Researcher: The target is a C-type cytochrome from Zoogloea: MAARLLTCAFALFATTSPLHAVEVADPNVKVDTSGLATLSGNPASNPYRGNARAADIGRTAFNQACARCHGIDAVNKGQVGPDLTKMDRACRRITDPAVQRLCVEDNDDFFLKSVQQGKVRVGVVHMPAWQDVLSPAAIWTLRTFLETRRGQ

The starting binder is a nanobody, numbered sequentially along its chain: EVQLVESGGGLVQPGGSLRLSCAASGRTAGIYEVGWYRQAPGKGRELVAGILVIYDFPGYADSVKGRFTISRDNAKNTLYLQMNSLRPEDTAVYYCAFRNYGGKLTGLGDYDYWGQGTLVTVSS

Co-folded model of the target and the binder:
Amino acid sequence: MAARLLTCAFALFATTSPLHAVEVADPNVKVDTSGLATLSGNPASNPYRGNARAADIGRTAFNQACARCHGIDAVNKGQVGPDLTKMDRACRRITDPAVQRLCVEDNDDFFLKSVQQGKVRVGVVHMPAWQDVLSPAAIWTLRTFLETRRGQ
Amino acid sequence: EVQLVESGGGLVQPGGSLRLSCAASGRTAGIYEVGWYRQAPGKGRELVAGILVIYDFPGYADSVKGRFTISRDNAKNTLYLQMNSLRPEDTAVYYCAFRNYGGKLTGLGDYDYWGQGTLVTVSS
Repeated sequence: MAARLLTCAFALFATTSPLHAVEVADPNVKVDTSGLATLSGNPASNPYRGNARAADIGRTAFNQACARCHGIDAVNKGQVGPDLTKMDRACRRITDPAVQRLCVEDNDDFFLKSVQQGKVRVGVVHMPAWQDVLSPAAIWTLRTFLETRRGQ
Repeated sequence: EVQLVESGGGLVQPGGSLRLSCAASGRTAGIYEVGWYRQAPGKGRELVAGILVIYDFPGYADSVKGRFTISRDNAKNTLYLQMNSLRPEDTAVYYCAFRNYGGKLTGLGDYDYWGQGTLVTVSS
């Protein structure tokens, strides 16, 4: 009886994804950005937009750090986290290019803050803070990778 | 700015259902989060259900999962909360909130818009 309950408990917990209040960023994730321009200051918008090398670095980093909750290559199959390829959909509906750019840059700032600080508020609570593991350059490679995904 | 008007509150028996509506007027560009909060007498305001609009991703407080459903009708600019299997502990004033995030598109920075609230009483 005890062994069967533990097995059922594992199966039940496995199907609900980790809902532990304390997800922490994996300190072993390493992202080598040395092939990219060194960032000065703390840019609030993506300095690597359109950079194919940054997107390649970002794909590898995403699959190490983000895919458990958001899907491998950001292909969302109902994982615990949202479909990140949807981020810029509303901006693409804006017809004025200058206004569209402001929308995308606001999404950049939202993305940076979400990755650095984590998310603990609206039902999607337990995205860990990554600011102690991922540099700003690494985070912008993630954003640049996501910008290459279909459905954006 | 954005103005929010809640409706649909009332007195209901335990086990009953209510549907709350939040009609939004004004410019909603730049809104990243929408949600329902509640405040019971003598308690702080707590999140009940929300949608990360940017991802179309809903979430719920544990106390209401399986009983409440949040939804949006973008054509009517209206947020809904369907409340089923109501319990006396669900008695509260319910508020809708729309959260603006960032500042380049709107010039506002982070800002919360709140409705005036609608009372839900679940009487045992």

Where do they meet?

Modeller: Every structure and outcome here is computed, and none comes from a binding measurement. The binder's CDR2 covers a largely hydrophobic target patch of G81, P82, L84, M87 and F110. CDR1 and CDR3 meet a target helix bearing E105, D106 and N107, with the target's R121 and V122 in a nearby loop. Each candidate mutates the template, the best binder so far.

Researcher: True or false: F to L at position 57 with Y to E at 101 boosts affinity.

Modeller: False; predicted affinity falls sharply. In the template, F57 rests on target G81 and P82, and Y101 on target F110. The candidate has no reliable pose, perhaps because both rings are gone and a new negative charge sits near an acidic helix.

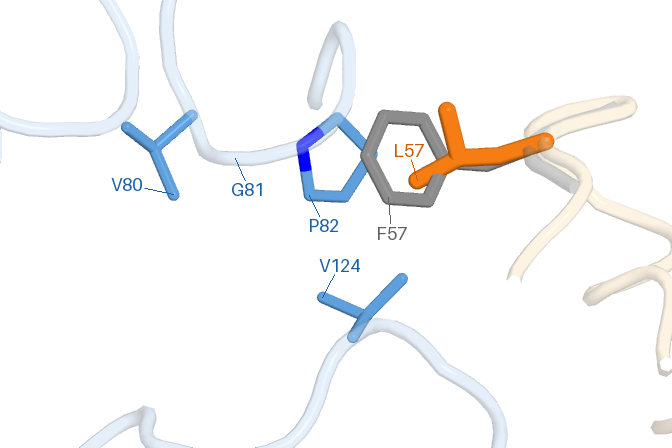
F to L at 57, overlaid on the template's pose near target G81 and P82, with the old side chain gray, the new orange and target residues blue. Here and below, any dashes link polar atoms that lie close in one sampled model; some don't hold up in repeat predictions, and the text doesn't count them.

Researcher: Predict how Y to F at position 32 with L to G at 52 affects complex formation.

Modeller: It is predicted to be strongly disfavoured, with no dependable placement. Phenylalanine lacks the hydroxyl of Y32, which hydrogen-bonds to target N107, and glycine removes the side chain touching target V122. Either loss could matter.

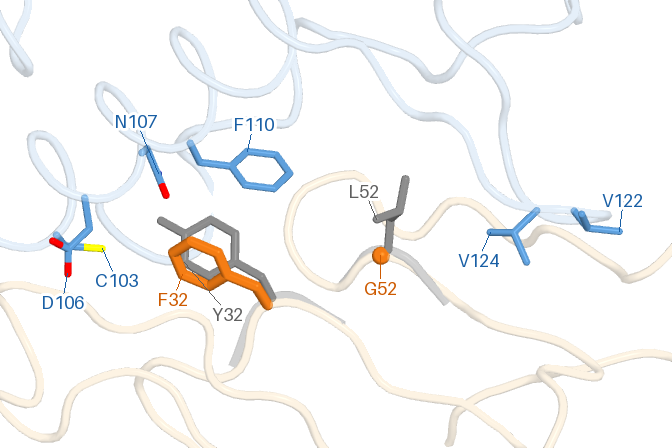
Y to F at 32 and L to G at 52, with target N107, F110 and V122.

Researcher: After L to F at position 52 and Y to I at 55, does binding go down?

Modeller: Yes, predicted binding drops. Residue 52 moves from target V122 to R121. I55 keeps target P82 and M87 but loses L84 and F110, suggesting it covers the patch less well than tyrosine.

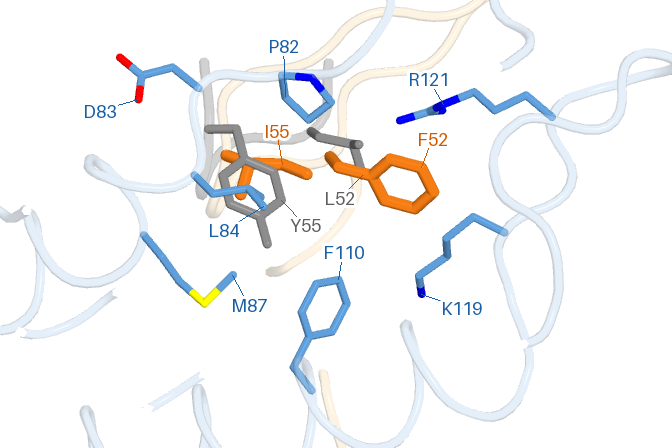
Y to I at 55 and L to F at 52, with target P82, M87 and R121.

Researcher: Will the candidate with L to M at position 52 and I to Y at 54 bind worse?

Modeller: Yes, worse in the model. M52 lets go of target V122. Y54 keeps target M87 and F110 and hydrogen-bonds to N107, but the binder's Y32 loses its bonds there, so the larger ring may crowd its neighbours.

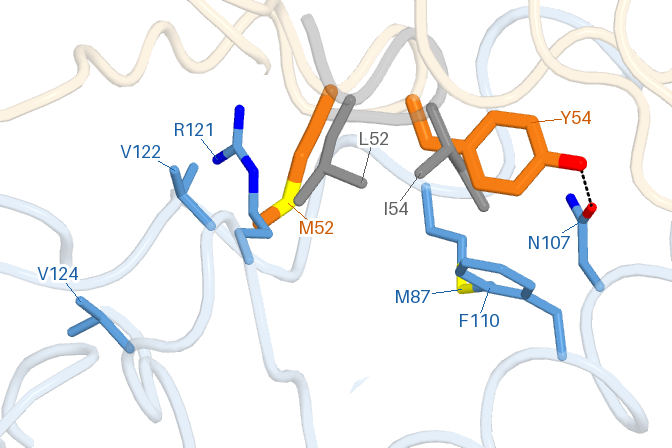
I to Y at 54 and L to M at 52, with target M87, N107 and V122.

Researcher: What do Y to R at position 55 and F to N at 57 do to binding?

Modeller: They weaken predicted binding greatly, leaving the pose uncertain. Both original rings lie against target P82, and charged or polar replacements probably suit that nonpolar surface poorly.

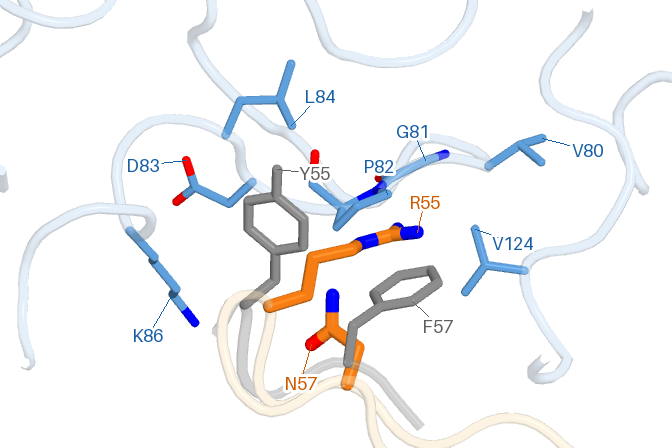
Y to R at 55 and F to N at 57, overlaid on the template's pose near target P82 and L84.

Researcher: Should Y to L at position 32 with K to R at 104 be avoided?

Modeller: Not necessarily; the pair is predicted to be neutral, and the template stays. L32 still touches target F110 but gives up the N107 hydrogen bonds. R104 keeps lysine's salt bridge to target E105 and adds one to D106. Gain and loss may cancel.

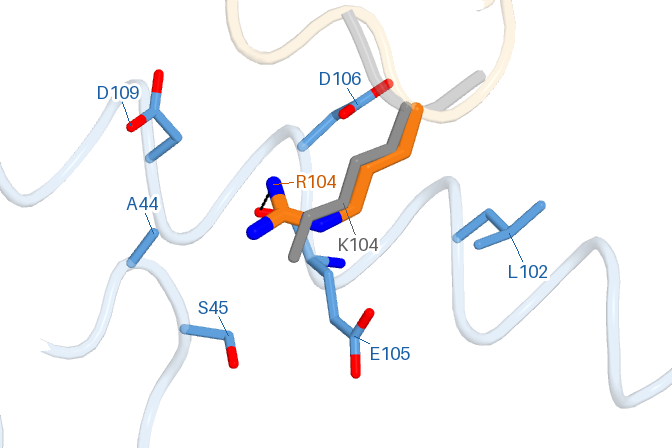
K to R at 104, with target L102, E105 and D106.

Researcher: True or false: G to R at both positions 59 and 103 raises affinity.

Modeller: False; computed affinity plunges, and no convincing pose emerges. G59 has no lasting contact, while the backbone of G103 hydrogen-bonds to target D106. Despite its suitable charge, arginine may not fit there.

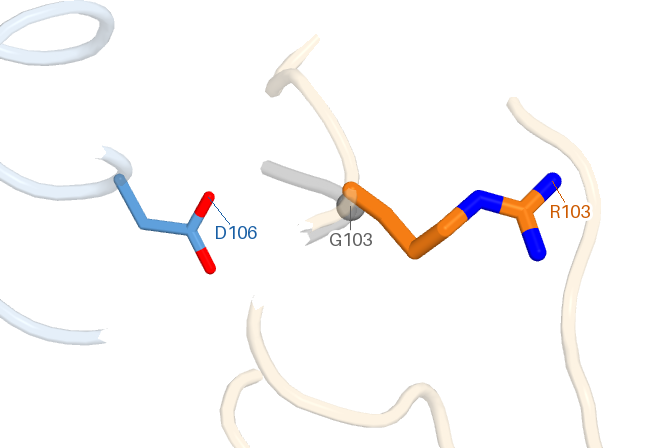
G to R at 103, with target D106.

Researcher: Predict the effect of E to Q at position 33 with D to Y at 56.

Modeller: Complex formation is predicted to be heavily disfavoured, with the binder's placement unresolved. E33 touches target V122 and D56 makes no regular contact, which explains little. Losing negative charge near the target's basic loop is one possibility.

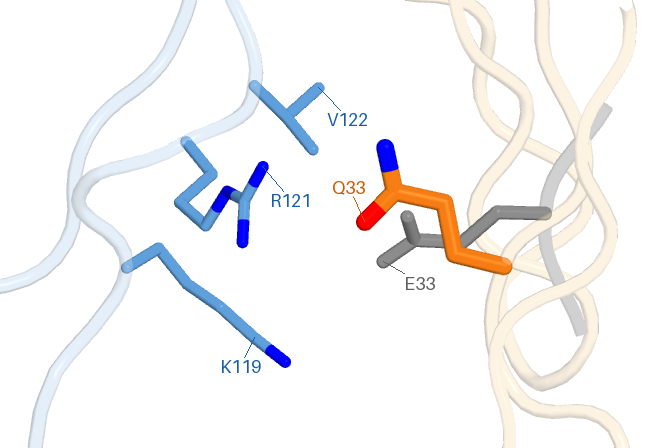
E to Q at 33, with target K119, R121 and V122.

Researcher: After Y to F at position 101 and L to A at 105, does binding fall?

Modeller: No, it is predicted to stay level, so neither mutation is kept. F101 adds target D109 and K113 to its F110 contact, while the binder's Y55 loses F110. A105 touches target L102 and C103 and preserves the backbone bond to D106, which needs no long side chain.

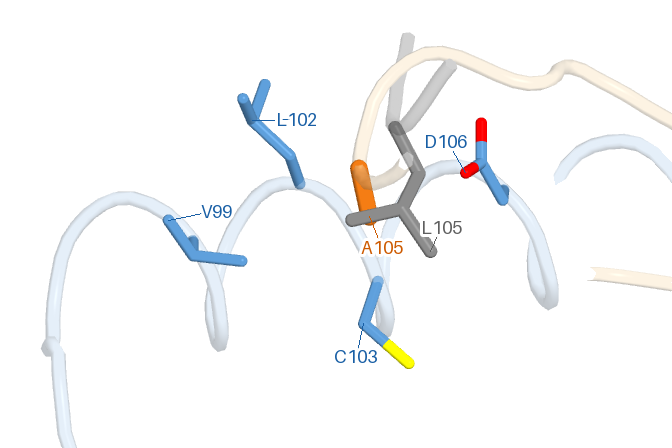
L to A at 105, with target L102, C103 and D106.

Researcher: Will Y to F at position 101 with K to R at 104 bind worse?

Modeller: No, better by prediction, and this becomes the template. F101 again spreads across target D109, F110 and K113, and R104 pairs with target E105 and D106. The binder's D62 also gains a salt bridge to target R4. Both mutations appeared in neutral pairs, whose other changes may have masked a benefit.

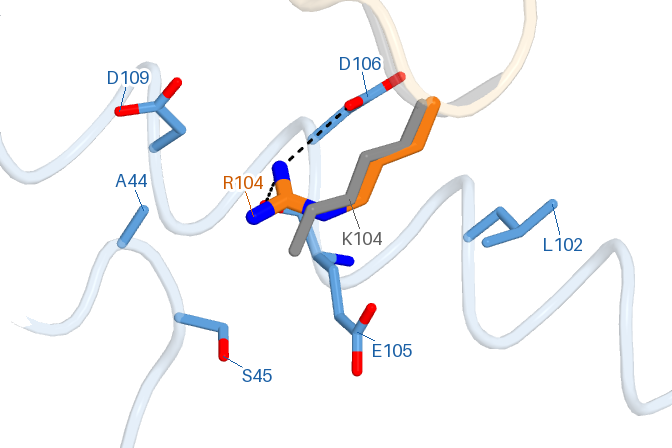
K to R at 104, with target E105, D106 and D109.

Researcher: What do I to A at position 51 and G to E at 102 do?

Modeller: They severely weaken modelled binding, and the pose becomes unreliable. G102 grazes target D106, which could repel a glutamate. I51 has no stable target contact but may support the binder's fold.

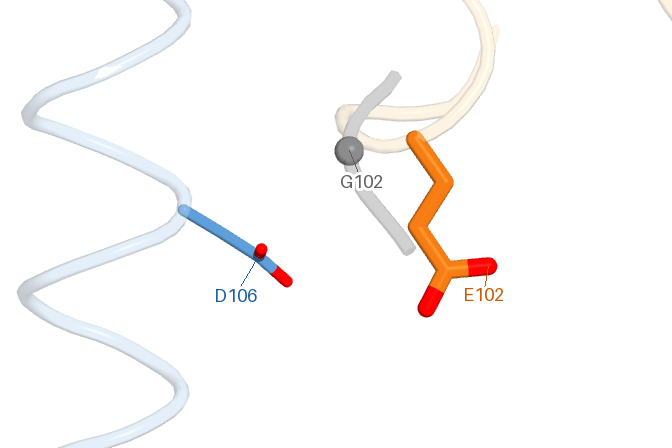
G to E at 102, overlaid on the template's pose near target D106.

Researcher: Should Y to F at position 32 with G to E at 102 be avoided?

Modeller: Yes, predicted binding drops steeply, without a trustworthy pose. The pair removes the hydroxyl facing target N107 and again puts acid beside target D106. Since leucine at 32 was tolerated in another pair, I suspect the glutamate more, though neither is isolated.

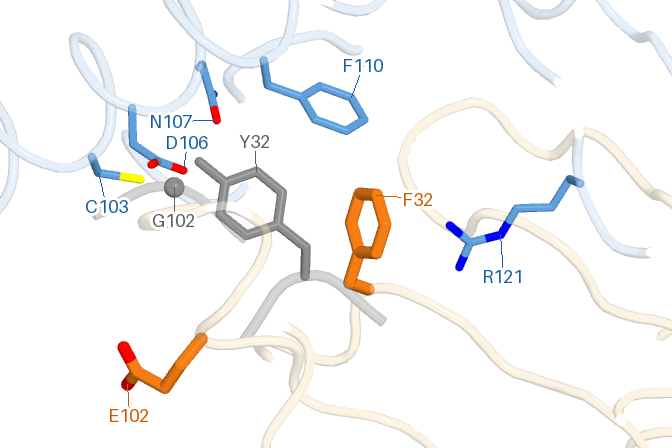
Y to F at 32 and G to E at 102, with target D106, N107 and F110.

Researcher: True or false: N to G at position 100 with Y to K at 111 boosts affinity.

Modeller: True, predicted affinity rises, and both are carried forward. Neither original residue holds the target, nor does K111, but the backbone of G100 hydrogen-bonds to target R121. The binder's R104 gains a salt bridge to target D109, while its D62 loses target R4. Glycine may let CDR3 settle more favourably.

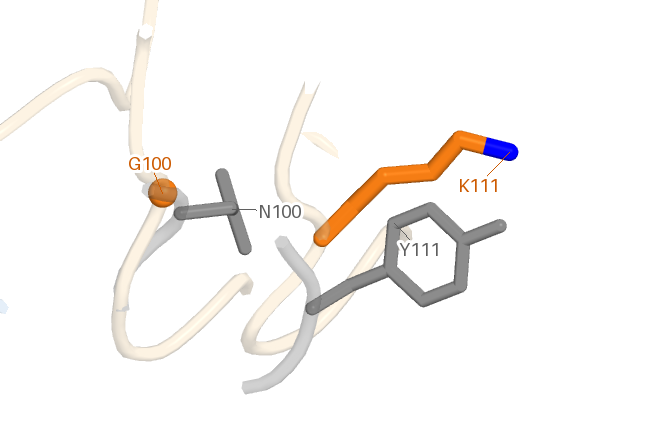
N to G at 100 and Y to K at 111, with no target residue close enough to draw.

Researcher: Predict the outcome of A to S at position 29 with R to G at 99.

Modeller: Complex formation is predicted to be disfavoured. Residue 29 stays off the interface. Glycine at 99 removes a like-charge contact with target R121, which sounds helpful, but the packing there goes too, as does the bridge from binder R104 to target D109.

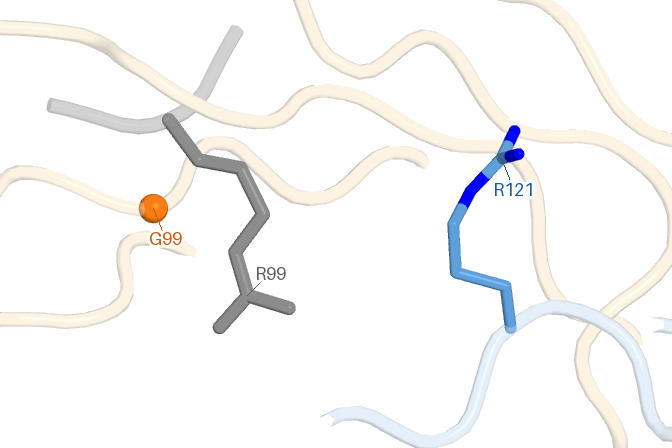
R to G at 99, with target R121.

Researcher: After F to M at position 57 and G to P at 102, does binding go down?

Modeller: Yes, a long way in the prediction. M57 retains target G81 and P82. P102 brushes target D109 instead of D106, and the binder loses the G103 hydrogen bond and R104 salt bridge to D106. Rigid proline plausibly distorts the loop.

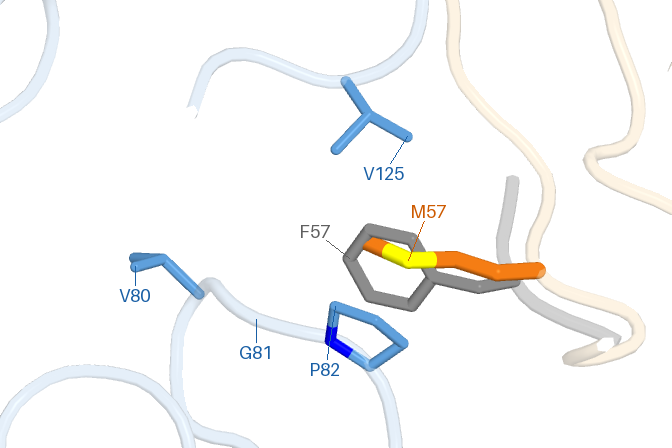
F to M at 57, with target G81 and P82.

Researcher: Will I to P at position 54 with D to A at 110 bind worse?

Modeller: No, it is predicted to bind better and becomes the template. Residue 54 trades target F110 for M87, and binder position 110 has no steady contact either way. The contacts hardly explain the gain; proline may stiffen CDR2, or removing an acid from CDR3 may help.

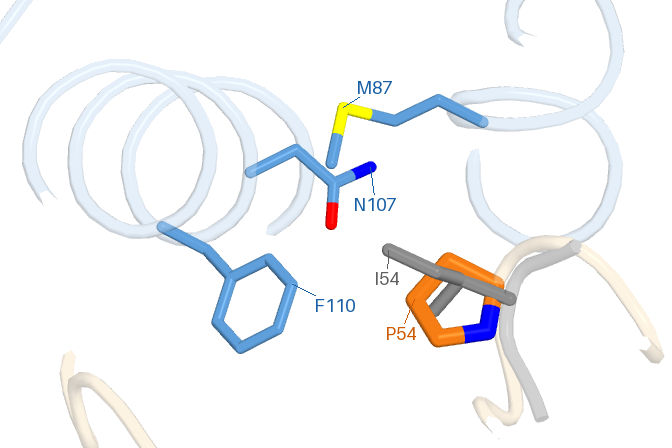
I to P at 54, with target M87, N107 and F110.

Researcher: What do F to I at position 57 and L to V at 105 do?

Modeller: They weaken computed binding drastically, with no settled pose. F57 lies on target G81 and P82, while L105 touches target C103 and bonds to D106 through its backbone. Both replacements branch close to the backbone, which may disturb those fits.

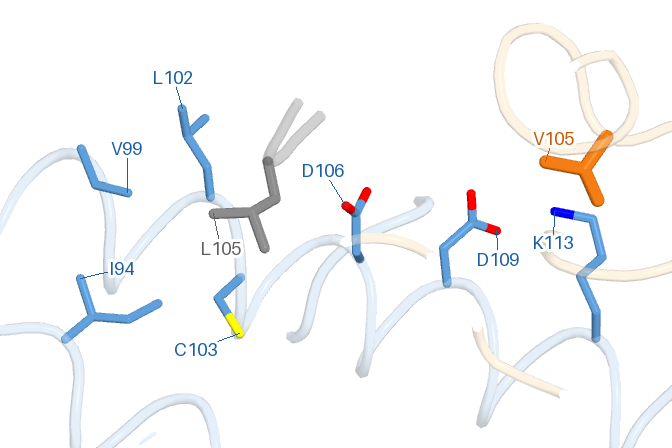
L to V at 105, overlaid on the template's pose near target C103 and D106.

Researcher: Should R to G at position 99 with A to S at 110 be avoided?

Modeller: Yes, predicted binding drops. Neither original residue holds the target in this template; G99 merely skims target R121, and S110 stays clear. The binder's R104 switches its salt bridge from target D109 to E105. Both candidates with G99 lose that D109 bridge, so R99 may support the loop indirectly.

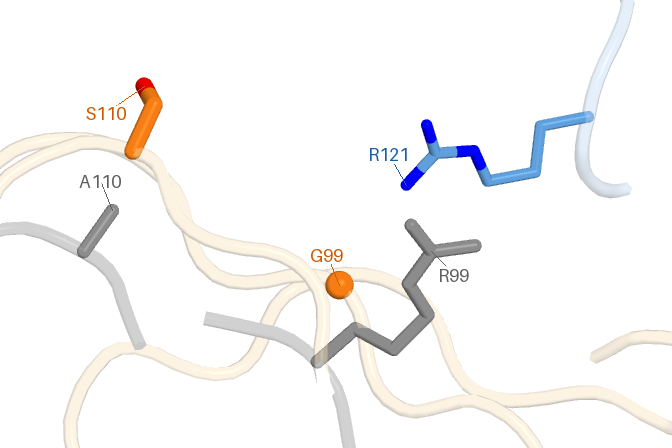
R to G at 99 and A to S at 110, with target R121.

Researcher: Which design is best overall?

Modeller: The one carrying P54, G100, F101, R104, A110 and K111, predicted to bind far better than the start, with a confidently modelled interface: EVQLVESGGGLVQPGGSLRLSCAASGRTAGIYEVGWYRQAPGKGRELVAGILVPYDFPGYADSVKGRFTISRDNAKNTLYLQMNSLRPEDTAVYYCAFRGFGGRLTGLGAKDYWGQGTLVTVSS

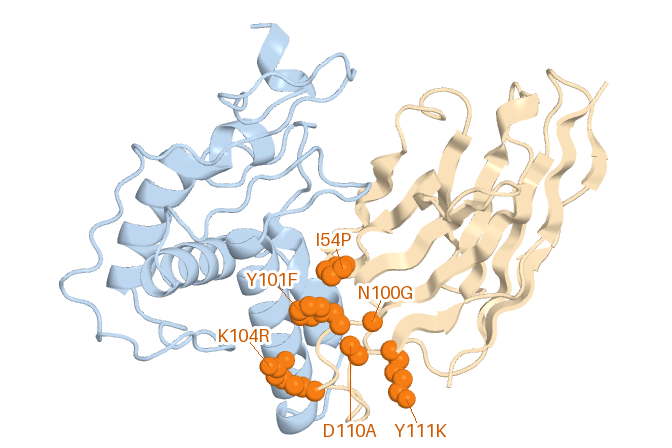
The final complex, target pale blue and binder pale orange, with side chains that differ from the start as orange spheres.

Researcher: What does this target want from a binder?

Modeller: The predictions favour binder aromatics at 55 and 57 over the target's P82 patch, with compact P54 against target M87. They favour F101 on target F110, and R104 reaching target D106 and D109. The backbones of binder residues 103 and 105 also grip target D106, while binder Y32 bonds to target N107 and binder E33 pairs with target K119.

They argue against replacing the binder's glycines at 102 and 103, putting acid beside the acidic helix, giving up the CDR2 rings, or trimming R99. Because every mutation comes paired, these single-position preferences remain inferences.